# Side-chain swaps in a nanobody against a Planctomycetota NAD-binding protein

The target, an NAD-binding protein from Planctomycetota: MGDPERPRPIRDSVRFLGSFVRRPARIGAVMPSSRFLADLLVGDLETLGDGDVVVEYGPGTGPMTRVIADRLPEGAEYLGIEIDDKFVNLLRNRFPRFRFVQGSAADVSEWLERFELGDAKRIISGIPFASLPAEVQTGIADGTKDALAADGEFRTFQYAHAYPLATARRFRSTMDVRFAHFERLGPVYRNVPPAYVLVYRH

The starting nanobody, numbered sequentially like the target: EVQLVESGGGLVQAGGSLRLFCAASGFTVSDDILAWLRQAPGKRREWVALILPGDRTFYADSVKDRFTISRDNAKNTVSLQMNSLKPEDTAIYFCARLIFLLDFLWGQGTQVTVSS

In silico complex, binder last:
């Protein structure tokens, strides 16, 4: 592990998500309804205390990051893991009090250790898992299980239209083997397209 | 590298029709959520139409029943058929791909001007 602020080499298993962006100015949230999904996905953070850790996978341009920033108690810690260095630079400018690293969500425990943070009370993911290769999904699921505090929750999403499809079912099966408790929220009908929020706990 | 290149814009009379095209490279349009966005002068960029894998579609209220989004998987393109055009449809139109839960990537855009 190198310098905590230094970019990690991009691994072949996560290259699928990288290099989407040559011009960050051509990326952003444009759906008015997306706030309702972000609100439900982030959930309640007010009960977190000093030293509690919130991790965000795939913040992108920061629409969920904004909701987290609005709700995160002052003494709680944040770590954003984003594979694209241009998004990392944008996020650091937009959220100067938050910590962002360029890296894979599969390495979440290594990042937490490098920053001397404890296990995460919340892990919130905007990564479109249904679109990822199975081995990448498994790597992130394992990393999440290892990094999540005993009383923590992992929160992610699946679009309602994709929910019954094989790739979405594979992801849920991967998670069901690793986590004892599962709750589905929604769908968020006001979002276009509609989406469920999936909550996993030990 | 993911690229989206819009074409087919132009000047059209009110009540007329126009078809926009989007050529995609670096990904397969059949597997992704695609959209058309637009930005009128002095206004925020807004979504217009969205198409899911499996071809279910969604439309903004302002264009419903007048615009049709579709894709051609063999050509790896997305198109927008615009009928009964109104001057308020004048905008730069962008082809877009949903890349994160809440973020779209869009192209350079193509100008549509509807004259009265």
């Amino acid at each position: 592990m190198g310098d905590p602020e230094r970019p990690r080499p991009i691994r072949d298993s996560v290259r699928f998500l990288g290099s989407f962006v040559r011009r960050p100015a051509r990326i952003g949230a444009v759906m008015p309804s997306s706030r309702f999904l972000a609100d439900l996905l982030v959930g309640d953070l007010e009960t977190l205390g000093d030293g509690d850790v919130v991790v965000e996978y795939g913040p992108g341009t920061g629409p969920m990051t904004r909701v987290i920033a609005d709700r995160l108690p002052e003494g709680a810690e944040y770590l954003g893991i984003e594979i694209d260095d241009k998004f990392v630079n944008l996020l650091r400018n937009r959220f100067p009090r938050f910590r962002f690293v360029q890296g894979s969500a599969a390495d979440v425990s290594e990042w937490l250790e490098r920053f001397e943070l404890g296990d995460a009370k919340r892990i919130i993911s905007g990564i479109p898992f249904a679109s990822l290769p199975a081995e990448v999904q498994t790597g992130i699921a394992d990393g999440t299980k290892d990094a999540l505090a005993a009383d923590g929750e992992f929160r992610t999403f699946q679009y309602a239209h994709a929910y019954p499809l094989a790739t979405a079912r594979r992801f849920r099966s991967t998670m069901d083997v690793r986590f004892a408790h599962f709750e589905r929220l929604g769908p968020v009908y006001r979002n276009v397209p509609p989406a469920y929020v999936l909550v996993y706990r030990h | 590298e993911v690229q989206l290149v819009e074409s087919g814009g132009g000047l059209v009379q009110a009540g007329g029709s126009l078809r926009l095209f989007c050529a995609a490279s670096g990904f397969t349009v059949s597997d992704d959520i695609l959209a058309w966005l637009r930005q009128a002068p002095g206004k925020r960029r807004e979504w217009v139409a969205l198409i899911l894998p499996g071809d279910r579609t969604f439309y903004a209220d302002s264009v419903k029943d007048r615009f049709t989004i579709s894709r051609d998987n063999a050509k790896n393109t997305v198109s927008l058929q615009m009928n009964s055009l109104k001057p308020e449809d004048t905008a730069i139109y962008f082809c877009a791909r949903l890349i994160f839960l809440l973020d779209f990537l869009w192209g350079q855009g193509t100008q549509v001007t509807v004259s009265s």

All structures here are computed, and every binding outcome is a prediction drawn from them, not a measurement.

## 1. R56F+F58Y+L101V+L102D

In the nanobody's CDR2, R56 has no stable contact and F58 rests on target V192 and P194. In CDR3, L101 touches target L37, M64, F157 and Y159 and shares a backbone hydrogen bond with G126, while L102 meets target S34 and P63.

Predicted binding is improved, and this variant becomes the parent, the design that further swaps build on. F56 and Y58 both reach target H161, Y58 with a hydrogen bond. V101 keeps the G126 bond, and D102 hydrogen-bonds to target S34 and the backbone of V30 and M31. The added polar contacts may help, but no swap can be credited alone.

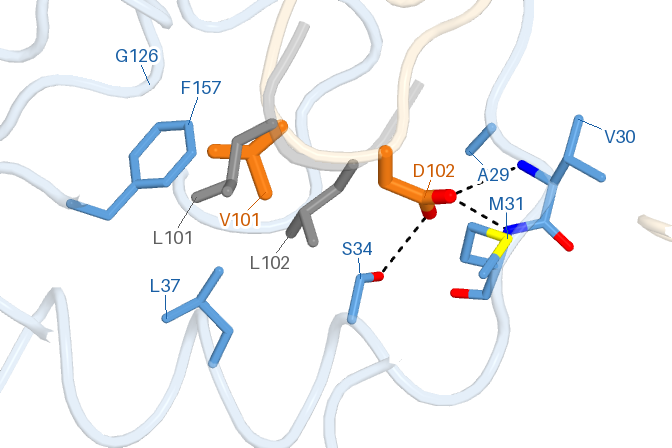
L102D and L101V near target V30, M31, S34, G126 and F157, with old side chains gray, new ones orange and target residues blue. Throughout, dashed lines are the polar contacts of just the one model drawn; the text follows the consensus of the predictions, so the two can differ.

## 2. D102I

The parent's D102 hydrogen-bonds to target V30, M31 and S34. With isoleucine there, the variant ranks worse. I102 touches target A29, S34 and P63, but those bonds disappear, as do CDR2's contacts from F56 and Y58 to target H161. A hydrocarbon side chain cannot accept hydrogen bonds, which probably explains the loss.

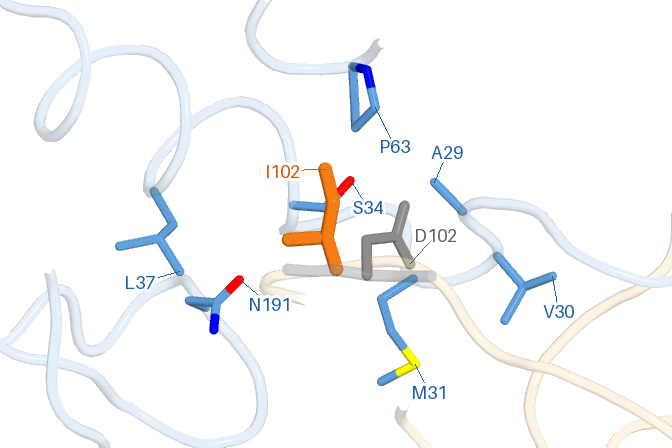
D102I beside target A29, V30, M31, S34 and P63.

## 3. L98M

L98, in CDR3, leans on target Y159. Predicted binding is essentially unchanged by methionine, and the parent stays. M98 meets the same ring, which seems to accept either hydrophobic side chain.

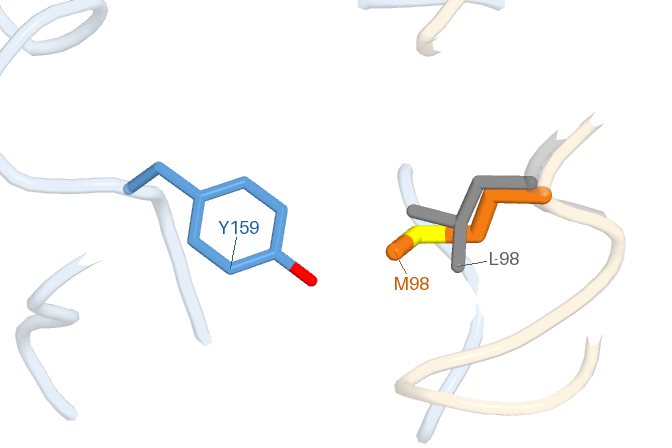
L98M beside target Y159.

## 4. Y58W

Y58 hydrogen-bonds to target H161 and lies along V192, P193 and P194. Tryptophan is predicted to be severely damaging, and the variant cannot be placed reliably on the target. Phenylalanine and tyrosine both fit here, so the larger double ring may simply lack room.

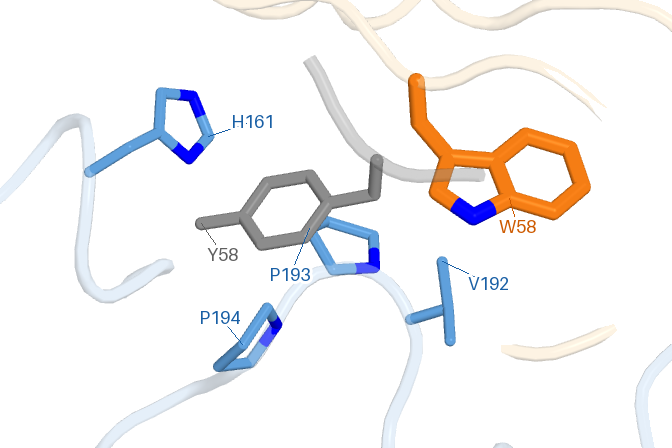
Y58W with target H161, V192, P193 and P194.

## 5. I33V

I33, in CDR1, also touches target Y159. The valine variant ranks better and becomes the parent. V33 is one carbon smaller and has the same partner, so the contacts do not explain the gain.

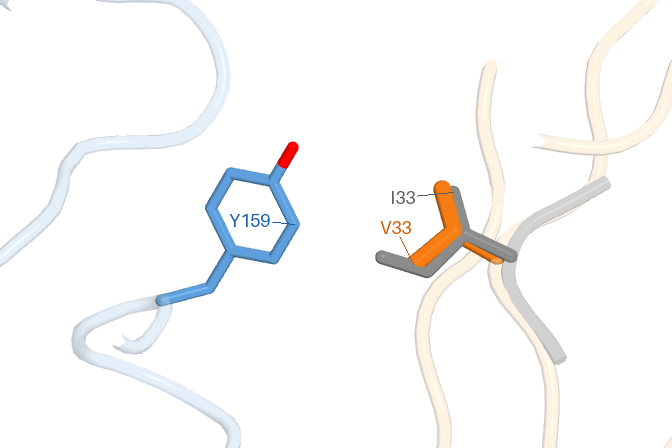
I33V next to target Y159.

## 6. L52F

L52, in CDR2, sits against target Y159 and P193. Predicted binding is sharply reduced with phenylalanine, and no dependable complex emerges. A rigid ring may crowd a space that suits leucine.

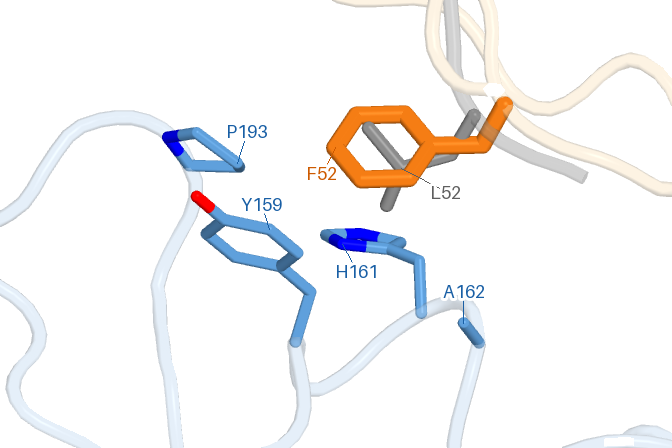
L52F among target Y159, H161, A162 and P193.

## 7. L52F+V101L

The same swap at L52 is paired with one at V101, which touches target M64 and F157 and bonds to the G126 backbone. This variant ranks far worse than the parent.

F52 reaches target Y159, H161 and P193, but nanobody V33, L50 and Y58 each lose a contact. L101 gains target L37 and P63 and gives up G126. Leucine made the G126 bond in the starting design, so F52, already damaging alone, is the likelier cause.

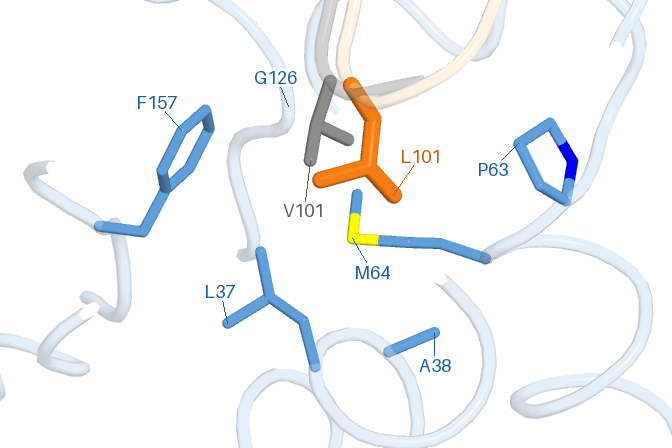
V101L near target L37, P63, M64, G126 and F157.

## 8. L52I+F56W+Y58F+D103I

L52 contacts target Y159 and P193, while F56 and Y58 meet target H161. In CDR3, D103 hydrogen-bonds to target T61 and the A29 backbone.

Predicted binding is reduced. I52 trades Y159 for H161, W56 stays on H161, and F58 lacks the hydroxyl that bonded to it. I103 replaces its hydrogen bonds with contacts to target I27, G28, G60 and T61. The weakened CDR2 anchoring could matter, but the swaps cannot be separated.

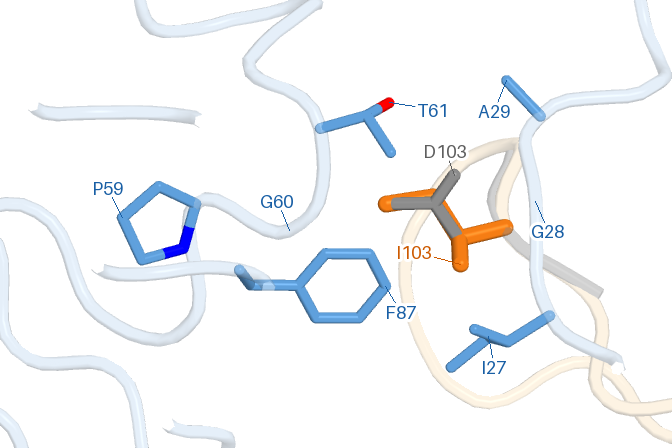
D103I among target I27, G28, A29, G60 and T61.

## 9. P53I

P53, in CDR2, only grazes target A162 and L165. Isoleucine is predicted to be damaging, even though I53 reaches target A130 and nanobody D31 gains a hydrogen bond to target S131. Proline restricts the backbone, so its value may lie in shaping the loop.

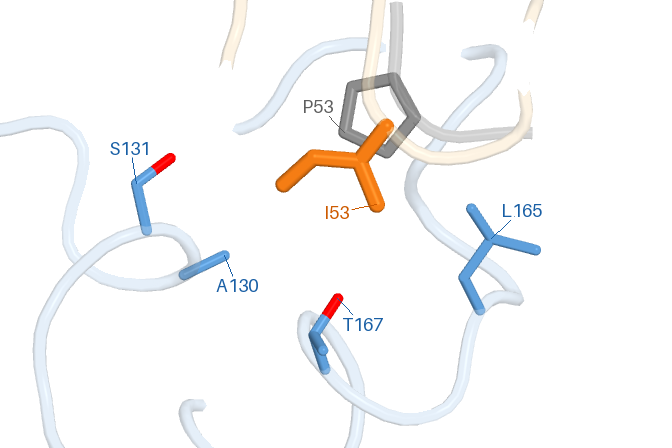
P53I near target A130, S131 and L165.

## 10. R97Y+L105I

R97 and L105, at opposite ends of CDR3, both touch target F20, and L105 also meets R26 and I27. The variant ranks much worse. Y97 leaves F20 and merely brushes target F16, I105 loses R26, and nanobody L98 loses target P128. Either swap could be unsettling the base of the loop.

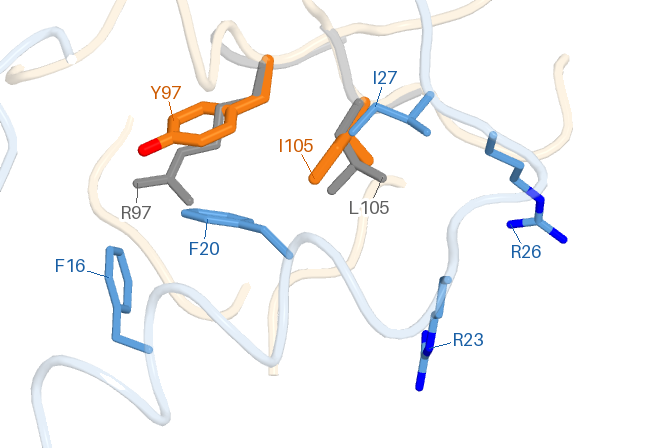
L105I and R97Y with target F16, F20, R26 and I27.

## 11. F56L+F100A

F56 rests on target H161, and F100, in CDR3, on target G58, G60 and I127. The pair is predicted to be tolerated, ranking about level with the parent, which is kept. L56 holds H161 and adds A162, while A100 makes only faint contact. Phenylalanine seems dispensable at both positions, though one swap could be offsetting the other.

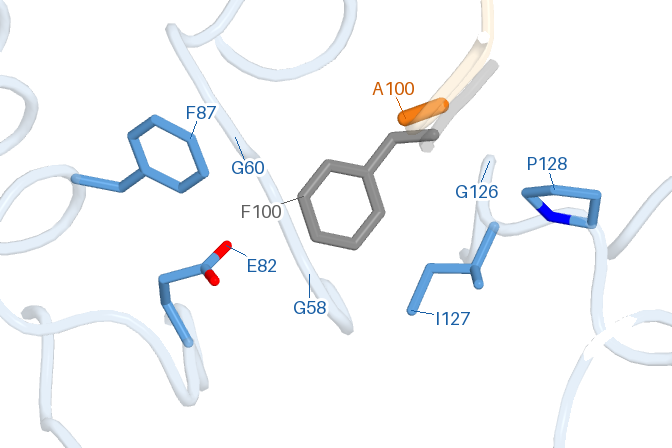
F100A near target G58, G126, I127 and P128.

## 12. I99T

I99, in CDR3, lies against target F20 and I27. With threonine, predicted binding is greatly reduced and the binding position becomes uncertain. Threonine is smaller and carries a hydroxyl, probably a poor match for this oily patch.

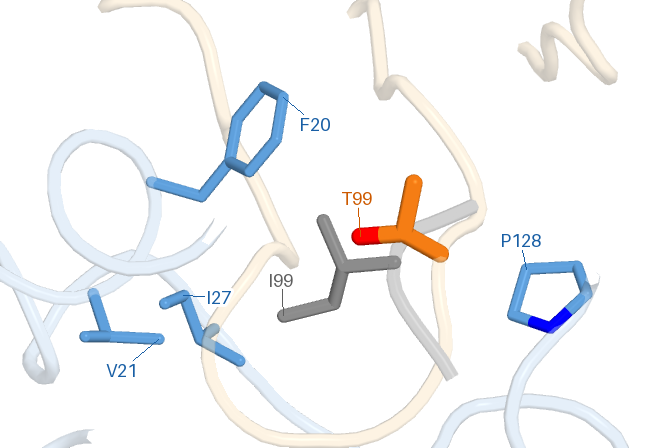
I99T laid onto the parent's pose, near target F20, V21 and I27.

## 13. R97A

R97 contacts target F20. Alanine is predicted to be highly damaging, leaving no trustworthy model of the complex. The long arginine side chain may both cover the target's ring and support CDR3, which a methyl group could not do.

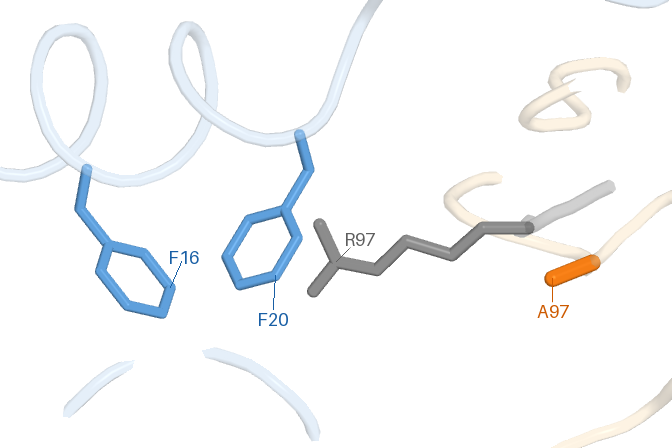
R97A beside target F16 and F20.

## 14. L98M+D103L

L98 touches target P128 and Y159, and D103 hydrogen-bonds to target A29 and T61. Together the swaps are predicted to be advantageous, and both pass into the new parent.

M98 keeps the same partners, while L103 gives up the hydrogen bonds and settles against target I27, G28 and F87. L98M alone made no difference in an earlier parent, so D103L is the likelier source of the gain. Covering nonpolar surface may be worth more than burying a charge here, although isoleucine brought no net gain alongside the other swaps of variant 8.

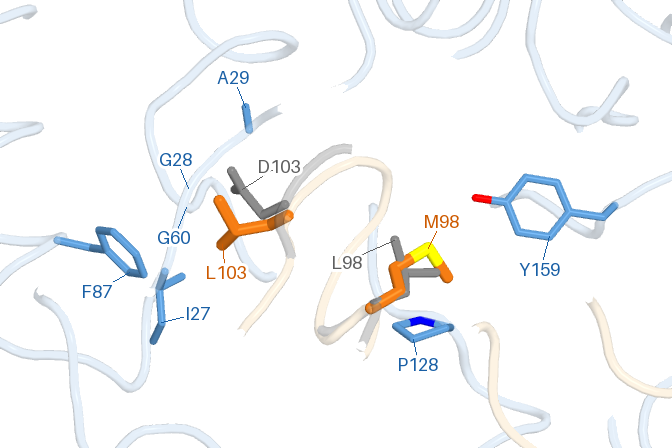
D103L and L98M with target I27, G28, F87, P128 and Y159.

## 15. F56I+V101E+F104L+L105M

F56 meets target H161. In CDR3, V101 and F104 form backbone hydrogen bonds with target G126 and G28 and touch F157 and V30, respectively. L105 lies on target F20, R26 and I27.

The variant ranks far worse and has no reliable placement. Putting a charged glutamate into the largely nonpolar site around position 101 is a plausible cause, but the other swaps may contribute.

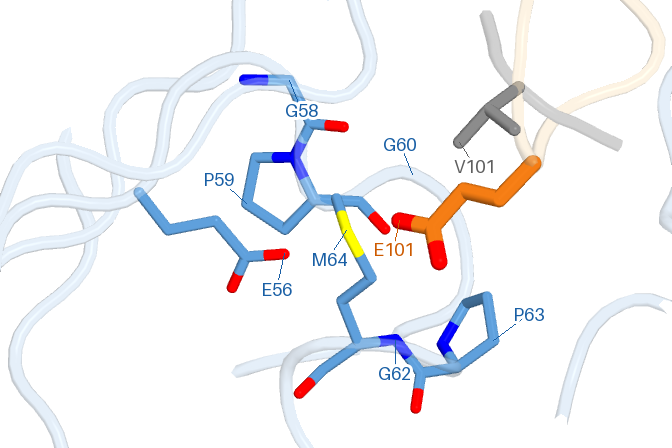
V101E laid onto the parent's pose, near target E56, G58, P63 and M64.

## 16. L50W

L50, in CDR2, bridges target M31 and P193. Predicted binding is strongly reduced by tryptophan. W50 keeps P193 and gains V192 but loses M31, suggesting that the bulky ring cannot sit where leucine does.

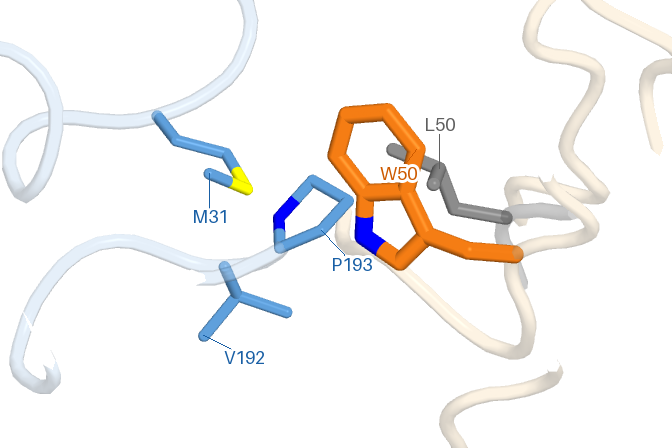
L50W with target M31, V192 and P193.

## 17. F100Y

F100 touches target G58 and I127. Adding a hydroxyl improves predicted binding, and this variant becomes the parent. Y100 keeps those contacts, adds target G60 and F87, and hydrogen-bonds to E82. Nanobody L103 also gains target G60 and T61. Since alanine was tolerated in variant 11, the benefit probably comes from reaching E82 more than from bulk.

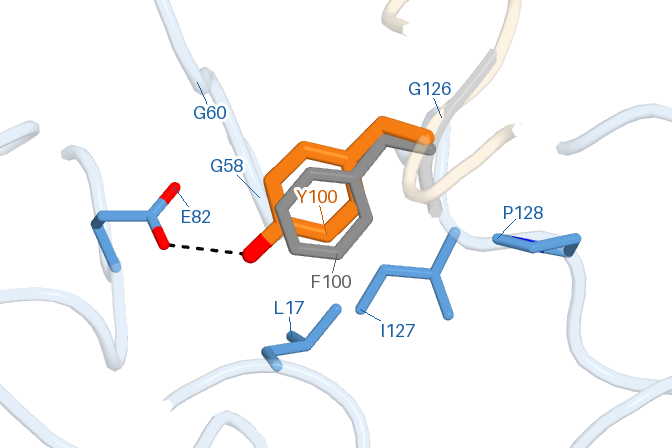
F100Y among target G58, G60, E82 and I127.

## 18. I99L+Y100W

I99 contacts target F20, I27 and F87, while Y100 holds the hydrogen bond to target E82. The pair is predicted to be very damaging. L99 retains only I27, and W100 shifts toward target L17 and P128, losing E82, G60 and F87. Both side chains appear to fit less well, and their shares of the loss are unknown.

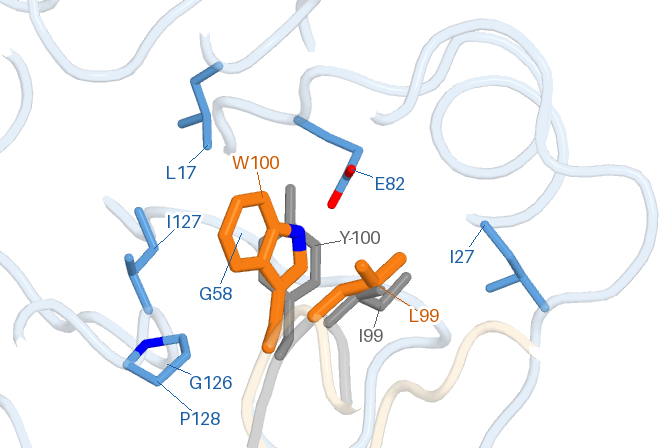
Y100W and I99L near target L17, I27, E82, I127 and P128.

## What this target wants from a binder

Variant 17 is the best design. It carries I33V+R56F+F58Y+L98M+F100Y+L101V+L102D+D103L, ranks far better than the start, and has a confidently predicted interface.

Its sequence is: EVQLVESGGGLVQAGGSLRLFCAASGFTVSDDVLAWLRQAPGKRREWVALILPGDFTYYADSVKDRFTISRDNAKNTVSLQMNSLKPEDTAIYFCARMIYVDLFLWGQGTQVTVSS

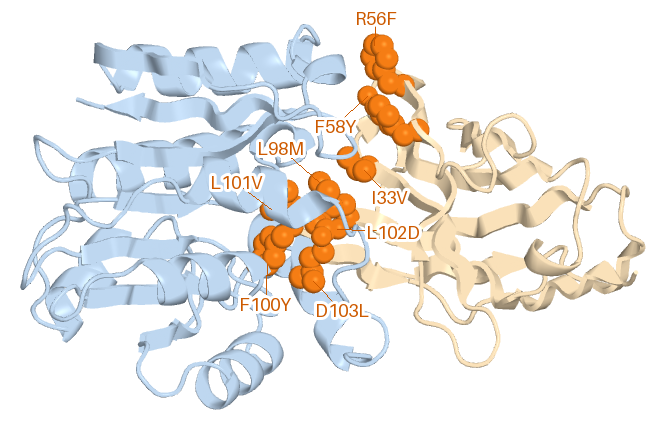
The whole final complex, with the target pale blue, the nanobody pale orange and side chains that differ from the start as orange spheres.

CDR3 carries most of the interface. The predictions favor hydrophobic side chains at nanobody I99, L103 and L105 around target I27, with R97 retained and leucine or methionine at 98. They favor polar groups that find partners: nanobody Y100 with target E82, and nanobody D102 with target S34 and the M31 backbone. Nanobody V101, F104 and framework W106 add backbone hydrogen bonds to target G126, G28 and R26, respectively.

Around target Y159, H161 and P193, the predictions favor modest size: valine at nanobody position 33, leucines at 50 and 52, and proline at 53. Tyrosine suits 58, while 56 appears to accept phenylalanine or leucine.

They argue against larger rings at nanobody positions 50, 52 and 58, alanine at 97, threonine at 99 and a hydrophobic replacement for D102. Glutamate at 101 and tryptophan at 100 are also suspect, though each appears only in combination with other swaps.